A protein surface that mixes charged and oily side chains is awkward to bind, because covering the oily ones means stripping water from the charges beside them. The site here, on a Rieske (2Fe-2S) protein from Bacteroidota, was such a surface, with lysines and glutamates scattered among aliphatic and aromatic residues. The binder was an antibody Fv. Every structure and binding effect below was computed, and none was measured.

Target sequence: MYADNLQNWNLVFNSTAELKKSLIENKTGKRQIQDKWICFLFYNEKLYAFEEMCPHQQKSLLGAQCINGDIVCPFHQYKFNLQTGCGHDLSLQTYPIKKESDRYYIQLF

Starting Fv: VH: EVKLQESGGGLVQPGGSMKLSCVASGFDSDSYIMSWVRQSPEKGLEWVAEIIYVGDESATHYAESVKGKFIISRDDSKSRLYLQMNSLRAEDTGIYYCVLRLLEFEPNIYWGQGTSVTVSS VL: DIQLTQSPAFMAASPGEKVTITCSVSSSINSGSLHWYQQKSETSPKPWIYGTDVLDSGVPVRFSGSGSGTSYSLTISSMEAEDAATYYCQQSYNLVLTFGGGTKLEIK

Predicted complex (target, then binder):
């Protein structure tokens, strides 16, 4: 079908060990994938991915932490639900993550 | 090569003030965390304060034990980190380390050699 | 604040002995938030184990870590003289980072 996004998974981390050395738990880091900067948060045994720029004022979410189930912008304290990206009448683009054979993959749109 | 150099420690009387400095060089990133961590025989290692840099933006955080007493800041060139310490007490005595953590790739954690602060009556 | 309690505070081990150092956490944290540092005399602490069980580069494979929730440990399968140091656990689960009180490990 024209929905190659269903098949377009990009490797991000080769193992959970690599992930743990690359990311501080509950503190957002970033990687460039296909010329996009993607923020990653490892929290409670799950990897989350979202766009780097906060939709509020286009400030980076690097270093942001999950507090009470929300990603919190470190500069303006805007909150976005970690699962959905929704908050404050704004939406943060999130990306699907899957883990297979201890490898982590992201699907970009 | 990443280099962290602390300075500004020494002897100070209780109630006094002191300003620590850390010069950081040898890395090419605008996205990192710099922290002050202190160590004493009685309390061991204790995180004190951090400043997160992302481009031209920064945010600061403090341990509750030093909130309102210590101020972390950076000069306009972004090359020198400061810790202004006010209302010093004996429990603030220790070795103060500057710590760098890079955020863009594999976390790289670098510690300076420390500067000694003694608060003595 | 999350409190970390290390046990024992001091121990000595003969070459070849198995060593286990524990870190108890006052409330449950994610295993990815528990880290270990090694510190030798007159040097700054060095990262040693990340996220409970991932060794930093250059750390000998005789070291391992395990744990979950409120109970974590660092194990040396066979003590060597170079392993004499003080070991600290540290949590990064919340904004207020805290360290354990340290375990001073000496060679007999």
């Amino acid at each position: 079908m024209y929905a190659d996004n269903l098949q377009n998974w990009n490797l991000v981390f080769n193992s959970t060990a690599e992930l743990k050395k690359s990311l501080i738990e509950n503190k957002t880091g970033k990687r460039q994938i296909q010329d996009k900067w993607i923020c990653f948060l490892f929290y409670n045994e799950k990897l989350y991915a979202f766009e780097e720029m906060c939709p509020h004022q286009q400030k980076s979410l690097l270093g942001a932490q999950c507090i009470n189930g929300d990603i919190v912008c470190p500069f303006h304290q805007y909150k976005f639900n970690l699962q959905t990206g929704c908050g404050h009448d704004l939406s943060l683009q999130t990306y699907p993550i899957k883990k297979e054979s201890d490898r982590y993959y992201i699907q970009l749109f | 090569e990443v280099k962290l150099q602390e300075s500004g420690g020494g002897l100070v009387q209780p109630g006094g003030s002191m300003k620590l400095s850390c010069v950081a060089s040898g890395f090419d990133s605008d996205s990192y965390i710099m922290s002050w961590v202190r160590q004493s025989p009685e309390k061991g290692l204790e995180w004190v304060a951090e400043i997160i840099y992302v481009g031209d933006e920064s945010a600061t955080h403090y341990a509750e034990s030093v909130k309102g007493k210590f101020i972390i800041s950076r000069d306009d060139s972004k090359s020198r980190l400061y810790l202004q310490m006010n209302s010093l007490r004996a429990e603030d005595t220790g070795i103060y380390y500057c710590v760098l953590r890079l955020l863009e790739f594999e976390p790289n954690i670098y510690w300076g050699q420390g500067t000694s602060v003694t608060v003595s009556s | 604040d999350i409190q970390l309690t290390q046990s024992p505070a001091f121990m000595a081990a003969s070459p070849g002995e198995k060593v286990t150092i524990t870190c108890s956490v006052s409330s449950s944290i994610n295993s990815g938030s528990l880290h270990w540092y090694q510190q030798k005399s007159e040097t700054s602490p060095k990262p040693w184990i990340y996220g409970t069980d991932v060794l930093d580069s250059g750390v000998p494979v005789r070291f391992s870590g395990s744990g979950s929730g409120t109970s974590y440990s660092l194990t040396i399968s066979s003590m060597e003289a170079e392993d004499a140091a003080t070991y600290y656990c540290q949590q990064s689960y919340n904004l207020v980072l805290t360290f354990g009180g340290g375990t001073k490990l000496e060679i007999k």

Numbering runs sequentially along each chain rather than by an antibody scheme, and binder residues are marked VH or VL. Each round was compared with the parent sequence, meaning the best design up to that point.

The first round changed VH Arg101 to Tyr, in CDR-H3. The starting Fv had no reliable docked position, so the arginine had no contacts to speak of. The mutation was predicted to strengthen binding greatly, and this variant became the parent sequence. The Fv now settled on the target with the tyrosine against target Ile24. An aromatic ring probably covered that hydrophobic side chain better than arginine could, without bringing a positive charge toward a lysine-rich region.

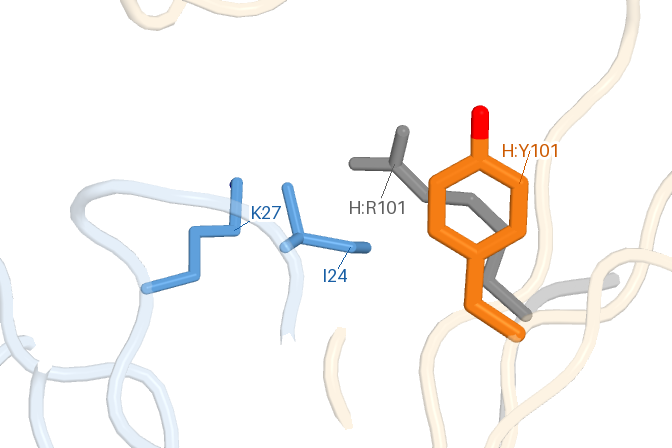
VH Arg101 to Tyr near target Ile24 and Lys27, with the old side chain in gray, the new one in orange and target residues in blue. The close-ups each come from a single predicted structure, whose polar contacts are dashed; the text goes by what most predictions agree on, which may be fewer bonds.

Next came VL Val54 to Asp, in CDR-L2, where the valine lay against Ala17, Lys20 and Lys21 of a target helix. The variant was predicted to bind much more weakly, and no dependable complex emerged. A carboxylate beside lysines may look attractive, but the carbon stretch of a lysine is greasy, and the valine was probably using that surface along with the alanine.

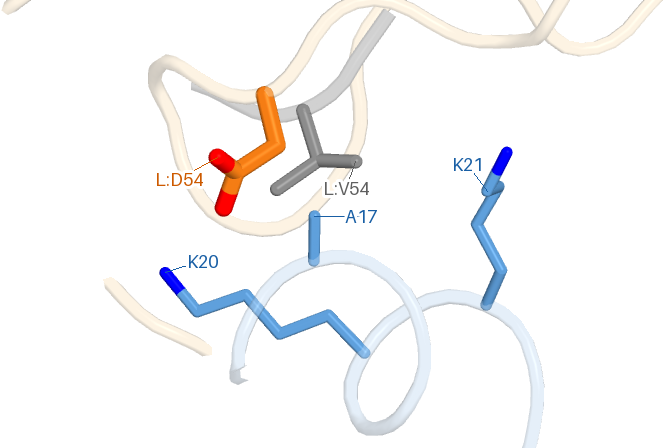
VL Val54 to Asp, overlaid on the parent's pose, with target Ala17, Lys20 and Lys21.

Round three combined VH Tyr101 to Asp with VL Gly51 to Glu. The tyrosine had rested on target Ile24, and the glycine backbone had hydrogen-bonded to target Lys20. Together they were predicted to weaken binding severely. The model could no longer place the Fv with confidence. Losing the ring's cover or crowding the glycine's close approach could each explain that.

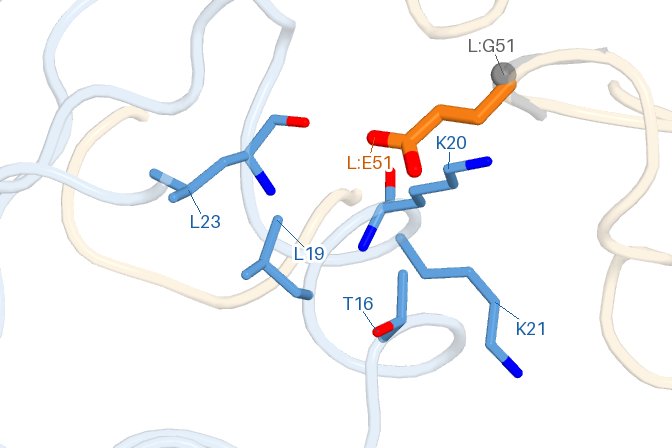
VL Gly51 to Glu, superimposed on the parent's pose, beside target Leu19, Lys20 and Lys21.

VH Glu57 to Ile was then paired with VL Gly51 to Asp. The CDR-H2 glutamate had formed a salt bridge with target Lys59 and touched target Phe75, while the glycine made its backbone bond to target Lys20. Predicted binding was far weaker, again without a settled orientation. Isoleucine cannot make a salt bridge, and an acid at VL 51 may have had no room, but the effects could not be separated.

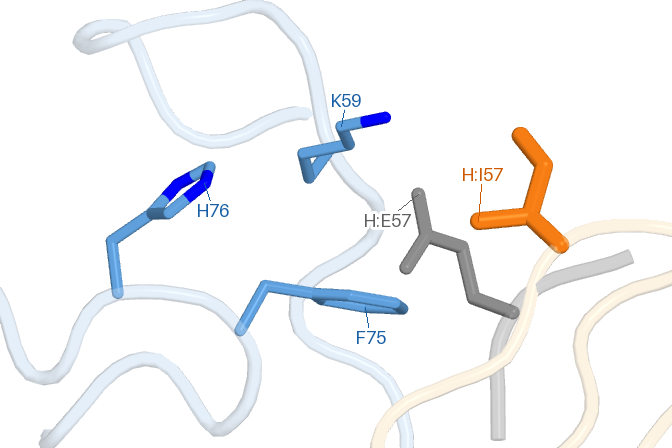
VH Glu57 to Ile with target Lys59, Phe75 and His76.

Round five took VH Pro107 to Val and VL Tyr93 to Glu. The proline had sat against target Ser22, and the CDR-L3 tyrosine had only grazed target Asn26, Tyr43 and Gln65. This pair was predicted to bind much more weakly and gave no trustworthy structure of the complex. The proline may have been holding CDR-H3 in shape, or the tyrosine may have mattered more than its light contacts suggested.

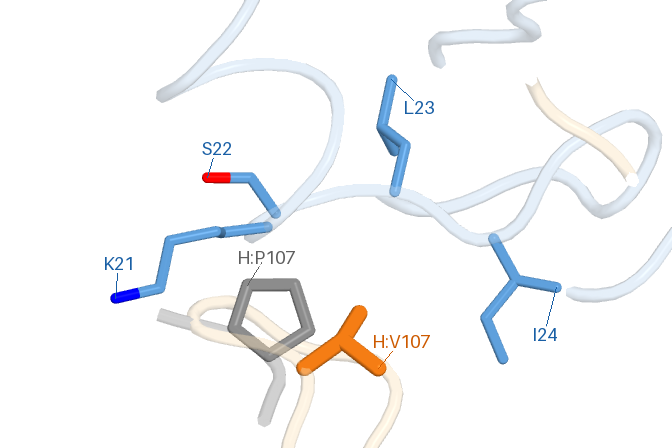
VH Pro107 to Val alongside target Lys21, Ser22, Leu23 and Ile24.

In CDR-L1, VL Gly32 to Pro altered a residue whose backbone hydrogen-bonded to target Glu25. The mutation was predicted to weaken binding sharply, leaving the docking uncertain. Proline has no amide hydrogen to donate and restricts the backbone, so it plausibly disrupted the loop's hold on the glutamate.

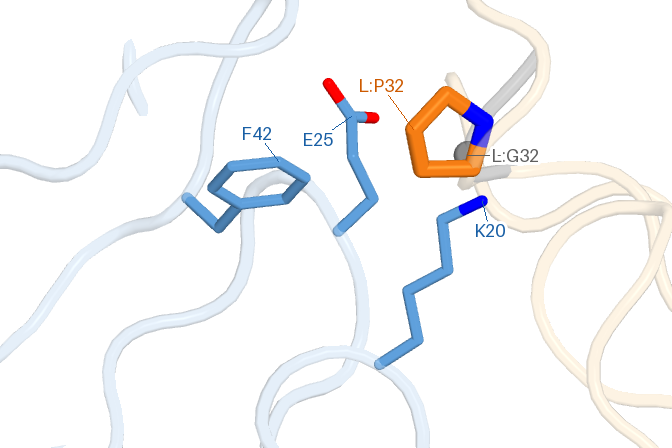
VL Gly32 to Pro with target Lys20, Glu25 and Phe42.

Nearby, VL Asn30 to Gln lengthened a side chain that hydrogen-bonded to target Glu25 and nestled against both it and target Asn44. The result was much weaker predicted binding, with no well-defined complex. Both residues carry an amide, so the likely issue was reach: an extra methylene can push a hydrogen-bonding group past its partner.

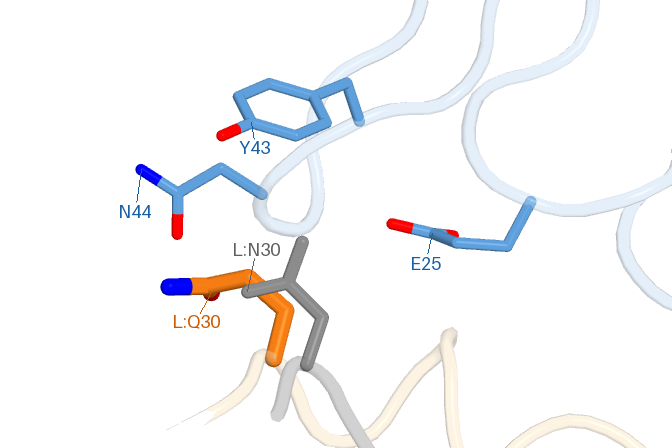
VL Asn30 to Gln near target Glu25, Tyr43 and Asn44.

Round eight changed VH Tyr101 to Val and VH Leu103 to Ile. The tyrosine had covered target Ile24, and the leucine had touched target Leu62 while pairing its backbone with that of target Lys30. The double mutant was predicted to bind far more weakly and could not be docked reliably. Both replacements were hydrophobic, so shape was the probable problem. Valine is much shorter than tyrosine, and isoleucine branches right next to the backbone.

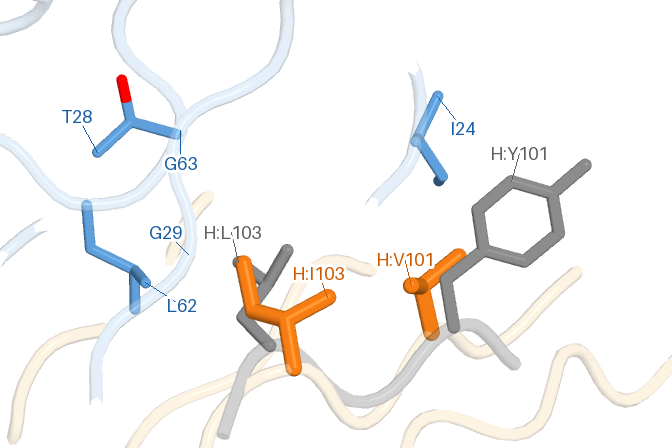
VH Leu103 to Ile and VH Tyr101 to Val, with target Ile24, Thr28, Gly29 and Leu62.

VH Phe105 to Leu came together with VL Tyr50 to Ile, a framework position. The phenylalanine had leaned on target Trp37 and the tyrosine on target Lys21. These mutations were predicted to strengthen binding, and both entered the parent sequence. The leucine now lay among target Phe13, Leu23, Gly29 and Arg31, and the isoleucine met target Lys20. Smaller aliphatic side chains may have seated better, though this round alone could not say which one helped.

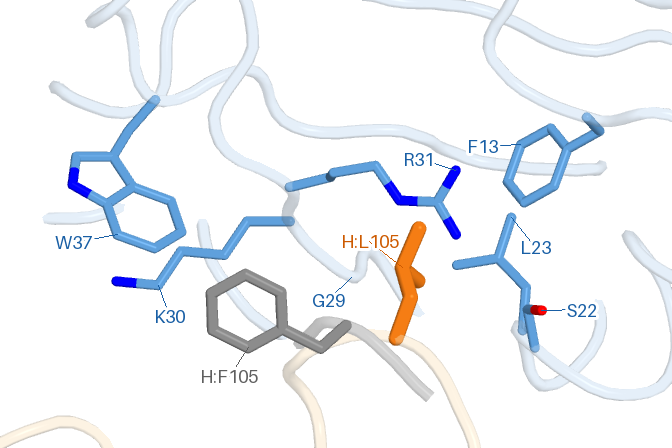
VH Phe105 to Leu among target Phe13, Leu23, Gly29, Arg31 and Trp37.

Round ten tested VH Glu57 to Asp, shortening the residue that paired with target Lys59 and touched target Phe75. Predicted binding was essentially unchanged, so the parent sequence kept glutamate. The aspartate preserved both the salt bridge and the contact with the ring, presumably because a flexible lysine can follow an acid of either length.

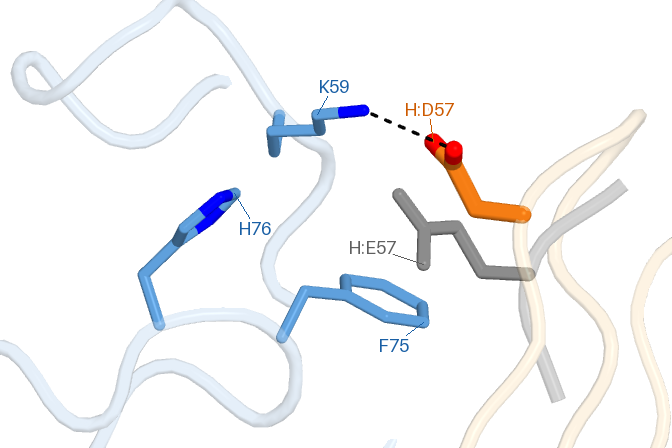
VH Glu57 to Asp with target Lys59, Phe75 and His76.

VH Leu105 to Phe then restored the original residue where leucine had contacted target Phe13, Leu23, Gly29 and Arg31. The variant was predicted to bind about as tightly as the parent sequence, which retained leucine. The phenylalanine merely brushed target Ser22, so the leucine's contacts apparently added little at this stage. That pointed to VL Ile50 as the likelier source of the gain in round nine.

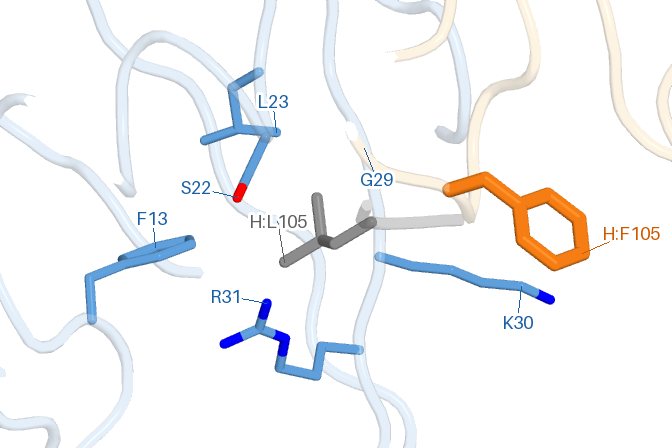
VH Leu105 to Phe near target Phe13, Ser22, Leu23 and Arg31.

VL Val54 to Ile added a single carbon to the side chain resting on target Ala17, Lys20 and Lys21. It was predicted to weaken binding greatly. The isoleucine touched the same residues, so the contacts did not explain the loss. With aspartate also disfavored here, one possibility was that the position needed valine's size as well as its nonpolar character.

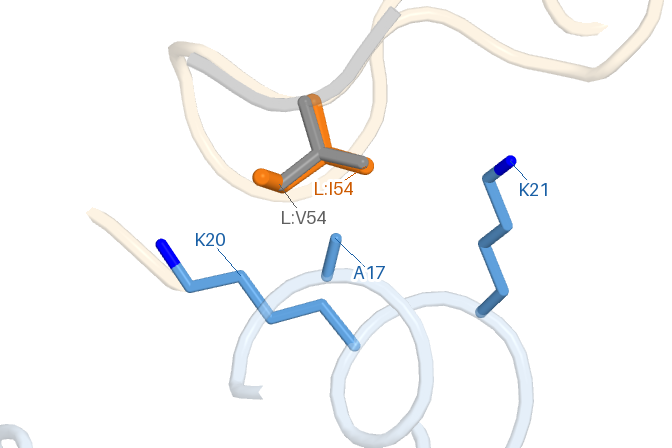
VL Val54 to Ile against target Ala17, Lys20 and Lys21.

Round thirteen joined VH Glu57 to Tyr with VH Glu106 to Leu. The former glutamate had its salt bridge to target Lys59 and its contact with target Phe75. The latter touched and hydrogen-bonded to target Ser22, but sat near the like charge of target Glu18. The combination was predicted to bind much more weakly. The tyrosine still met target Phe75 and hydrogen-bonded to target Lys59, while the leucine only skimmed target Lys21 and Ser22. Losing the salt bridge, the serine hydrogen bond or both may have outweighed any relief from repulsion.

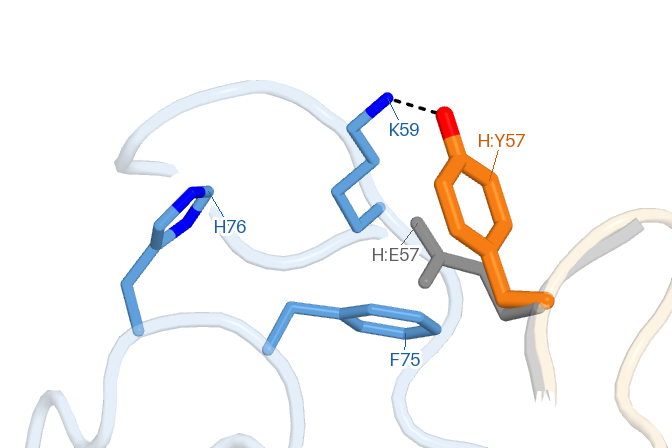
VH Glu57 to Tyr with target Lys59, Phe75 and His76.

VH Glu106 to Gly was tried with VL Asn94 to Asp. The glutamate, as before, bonded to target Ser22 close to target Glu18, and the asparagine had no consistent partner. This variant was predicted to bind more tightly and replaced the parent sequence. The glycine made a main-chain hydrogen bond with the backbone of target Ser22, and the aspartate lightly touched target Gln65. Elsewhere, VH Glu104 reached target Trp37, VH Leu105 reached target Phe40, and VL His35 met target Ile24. Glycine may have removed the repulsion and let CDR-H3 settle closer, but neither mutation was tested alone.

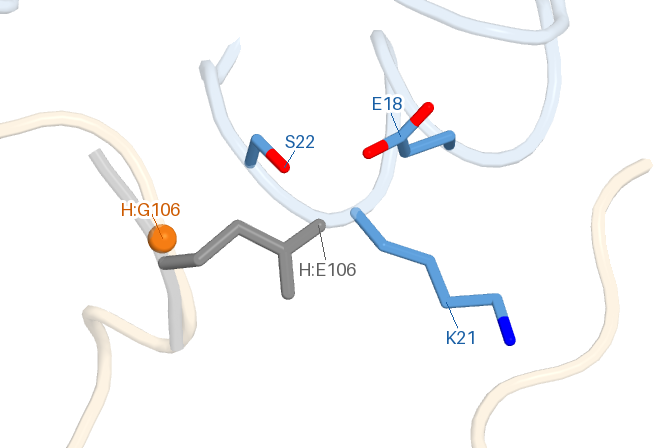
VH Glu106 to Gly beside target Glu18, Lys21 and Ser22.

In CDR-H2, VH Val54 to Ser replaced a side chain that fitted against target Ser60, Leu62 and Phe75. A large drop in binding was predicted. The serine made no lasting contact. Although VH Ser31 gained a hydrogen bond to target Lys30, VH Tyr101 lost one to the backbone of target Ile24, and VL His35 no longer touched that residue. The valine probably served as a hydrophobic anchor whose removal shifted the wider interface.

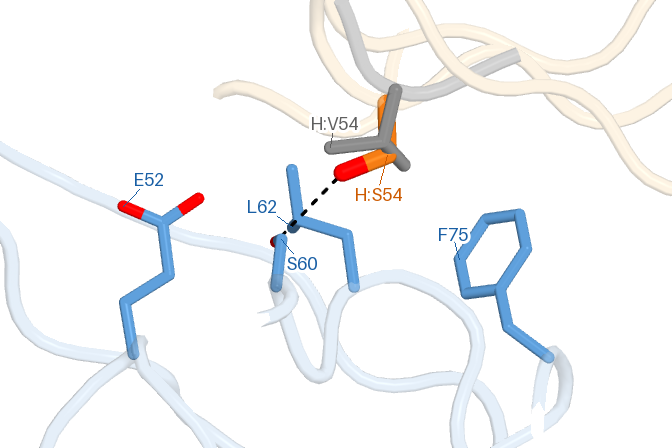
VH Val54 to Ser with target Glu52, Ser60, Leu62 and Phe75.

Round sixteen made VH Leu105 to Phe and VL Ile50 to Tyr. By then the leucine was surrounded by target Phe13, Ser22, Leu23, Gly29, Lys30, Arg31 and Phe40, with a backbone bond to Lys30, and the isoleucine lay on target Lys20 and Lys21. The pair was predicted to weaken binding considerably. The phenylalanine kept most of the packing but lost the backbone bond, and the tyrosine touched only target Lys21. Also gone were the hydrogen bonds from VH Gly106 to target Ser22 and VL Gly32 to target Glu25, and VH Glu104's contact with target Trp37. The larger rings may have held the partners apart, though the blame could not be divided.

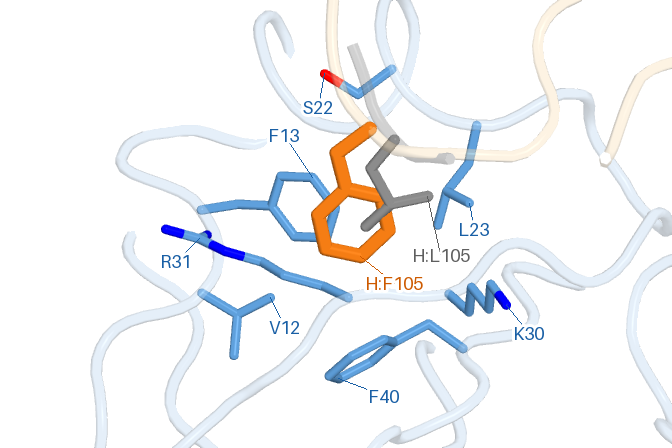
VH Leu105 to Phe among target Phe13, Leu23, Lys30, Arg31 and Phe40.

The best design overall came from round fourteen, carrying VH Tyr101, Leu105 and Gly106 with VL Ile50 and Asp94. It had a confidently modelled interface and was predicted to bind far more tightly than the starting Fv.

Final Fv: VH: EVKLQESGGGLVQPGGSMKLSCVASGFDSDSYIMSWVRQSPEKGLEWVAEIIYVGDESATHYAESVKGKFIISRDDSKSRLYLQMNSLRAEDTGIYYCVLYLLELGPNIYWGQGTSVTVSS VL: DIQLTQSPAFMAASPGEKVTITCSVSSSINSGSLHWYQQKSETSPKPWIIGTDVLDSGVPVRFSGSGSGTSYSLTISSMEAEDAATYYCQQSYDLVLTFGGGTKLEIK

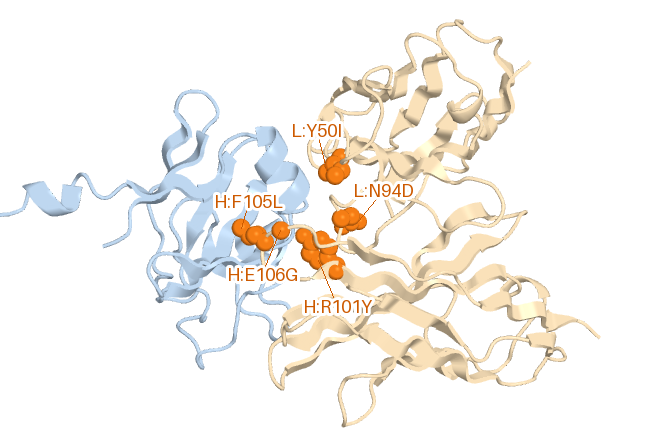
The whole final complex, with the target in pale blue, the binder in pale orange and side chains that differ from the start as orange spheres.

For this target, the predictions favored closely fitted nonpolar contacts supported by backbone hydrogen bonds. In CDR-H3, that meant tyrosine at VH 101 over target Ile24, leucines at VH 103 and 105 pairing with the backbone of target Lys30, and glycine at VH 106 against target Ser22. CDR-H2 did best with valine at VH 54 on target Leu62 and Phe75, plus either acid at VH 57 for target Lys59. The target helix around Lys20 suited compact residues, namely VL Ile50, Gly51 and Val54, with VL Asp53 supplying a salt bridge. Target Glu25 was best met by VL Asn30 and the backbones of VL Gly32 and Ser33.

The predictions argued against making either Val54 polar, enlarging VL Val54 or VL Asn30, and putting proline at VL 32. Acids at VL 51, loss of the acid at VH 57 and removal of the ring from the VH 101 tyrosine were also disfavored, though those warnings rested on paired mutations.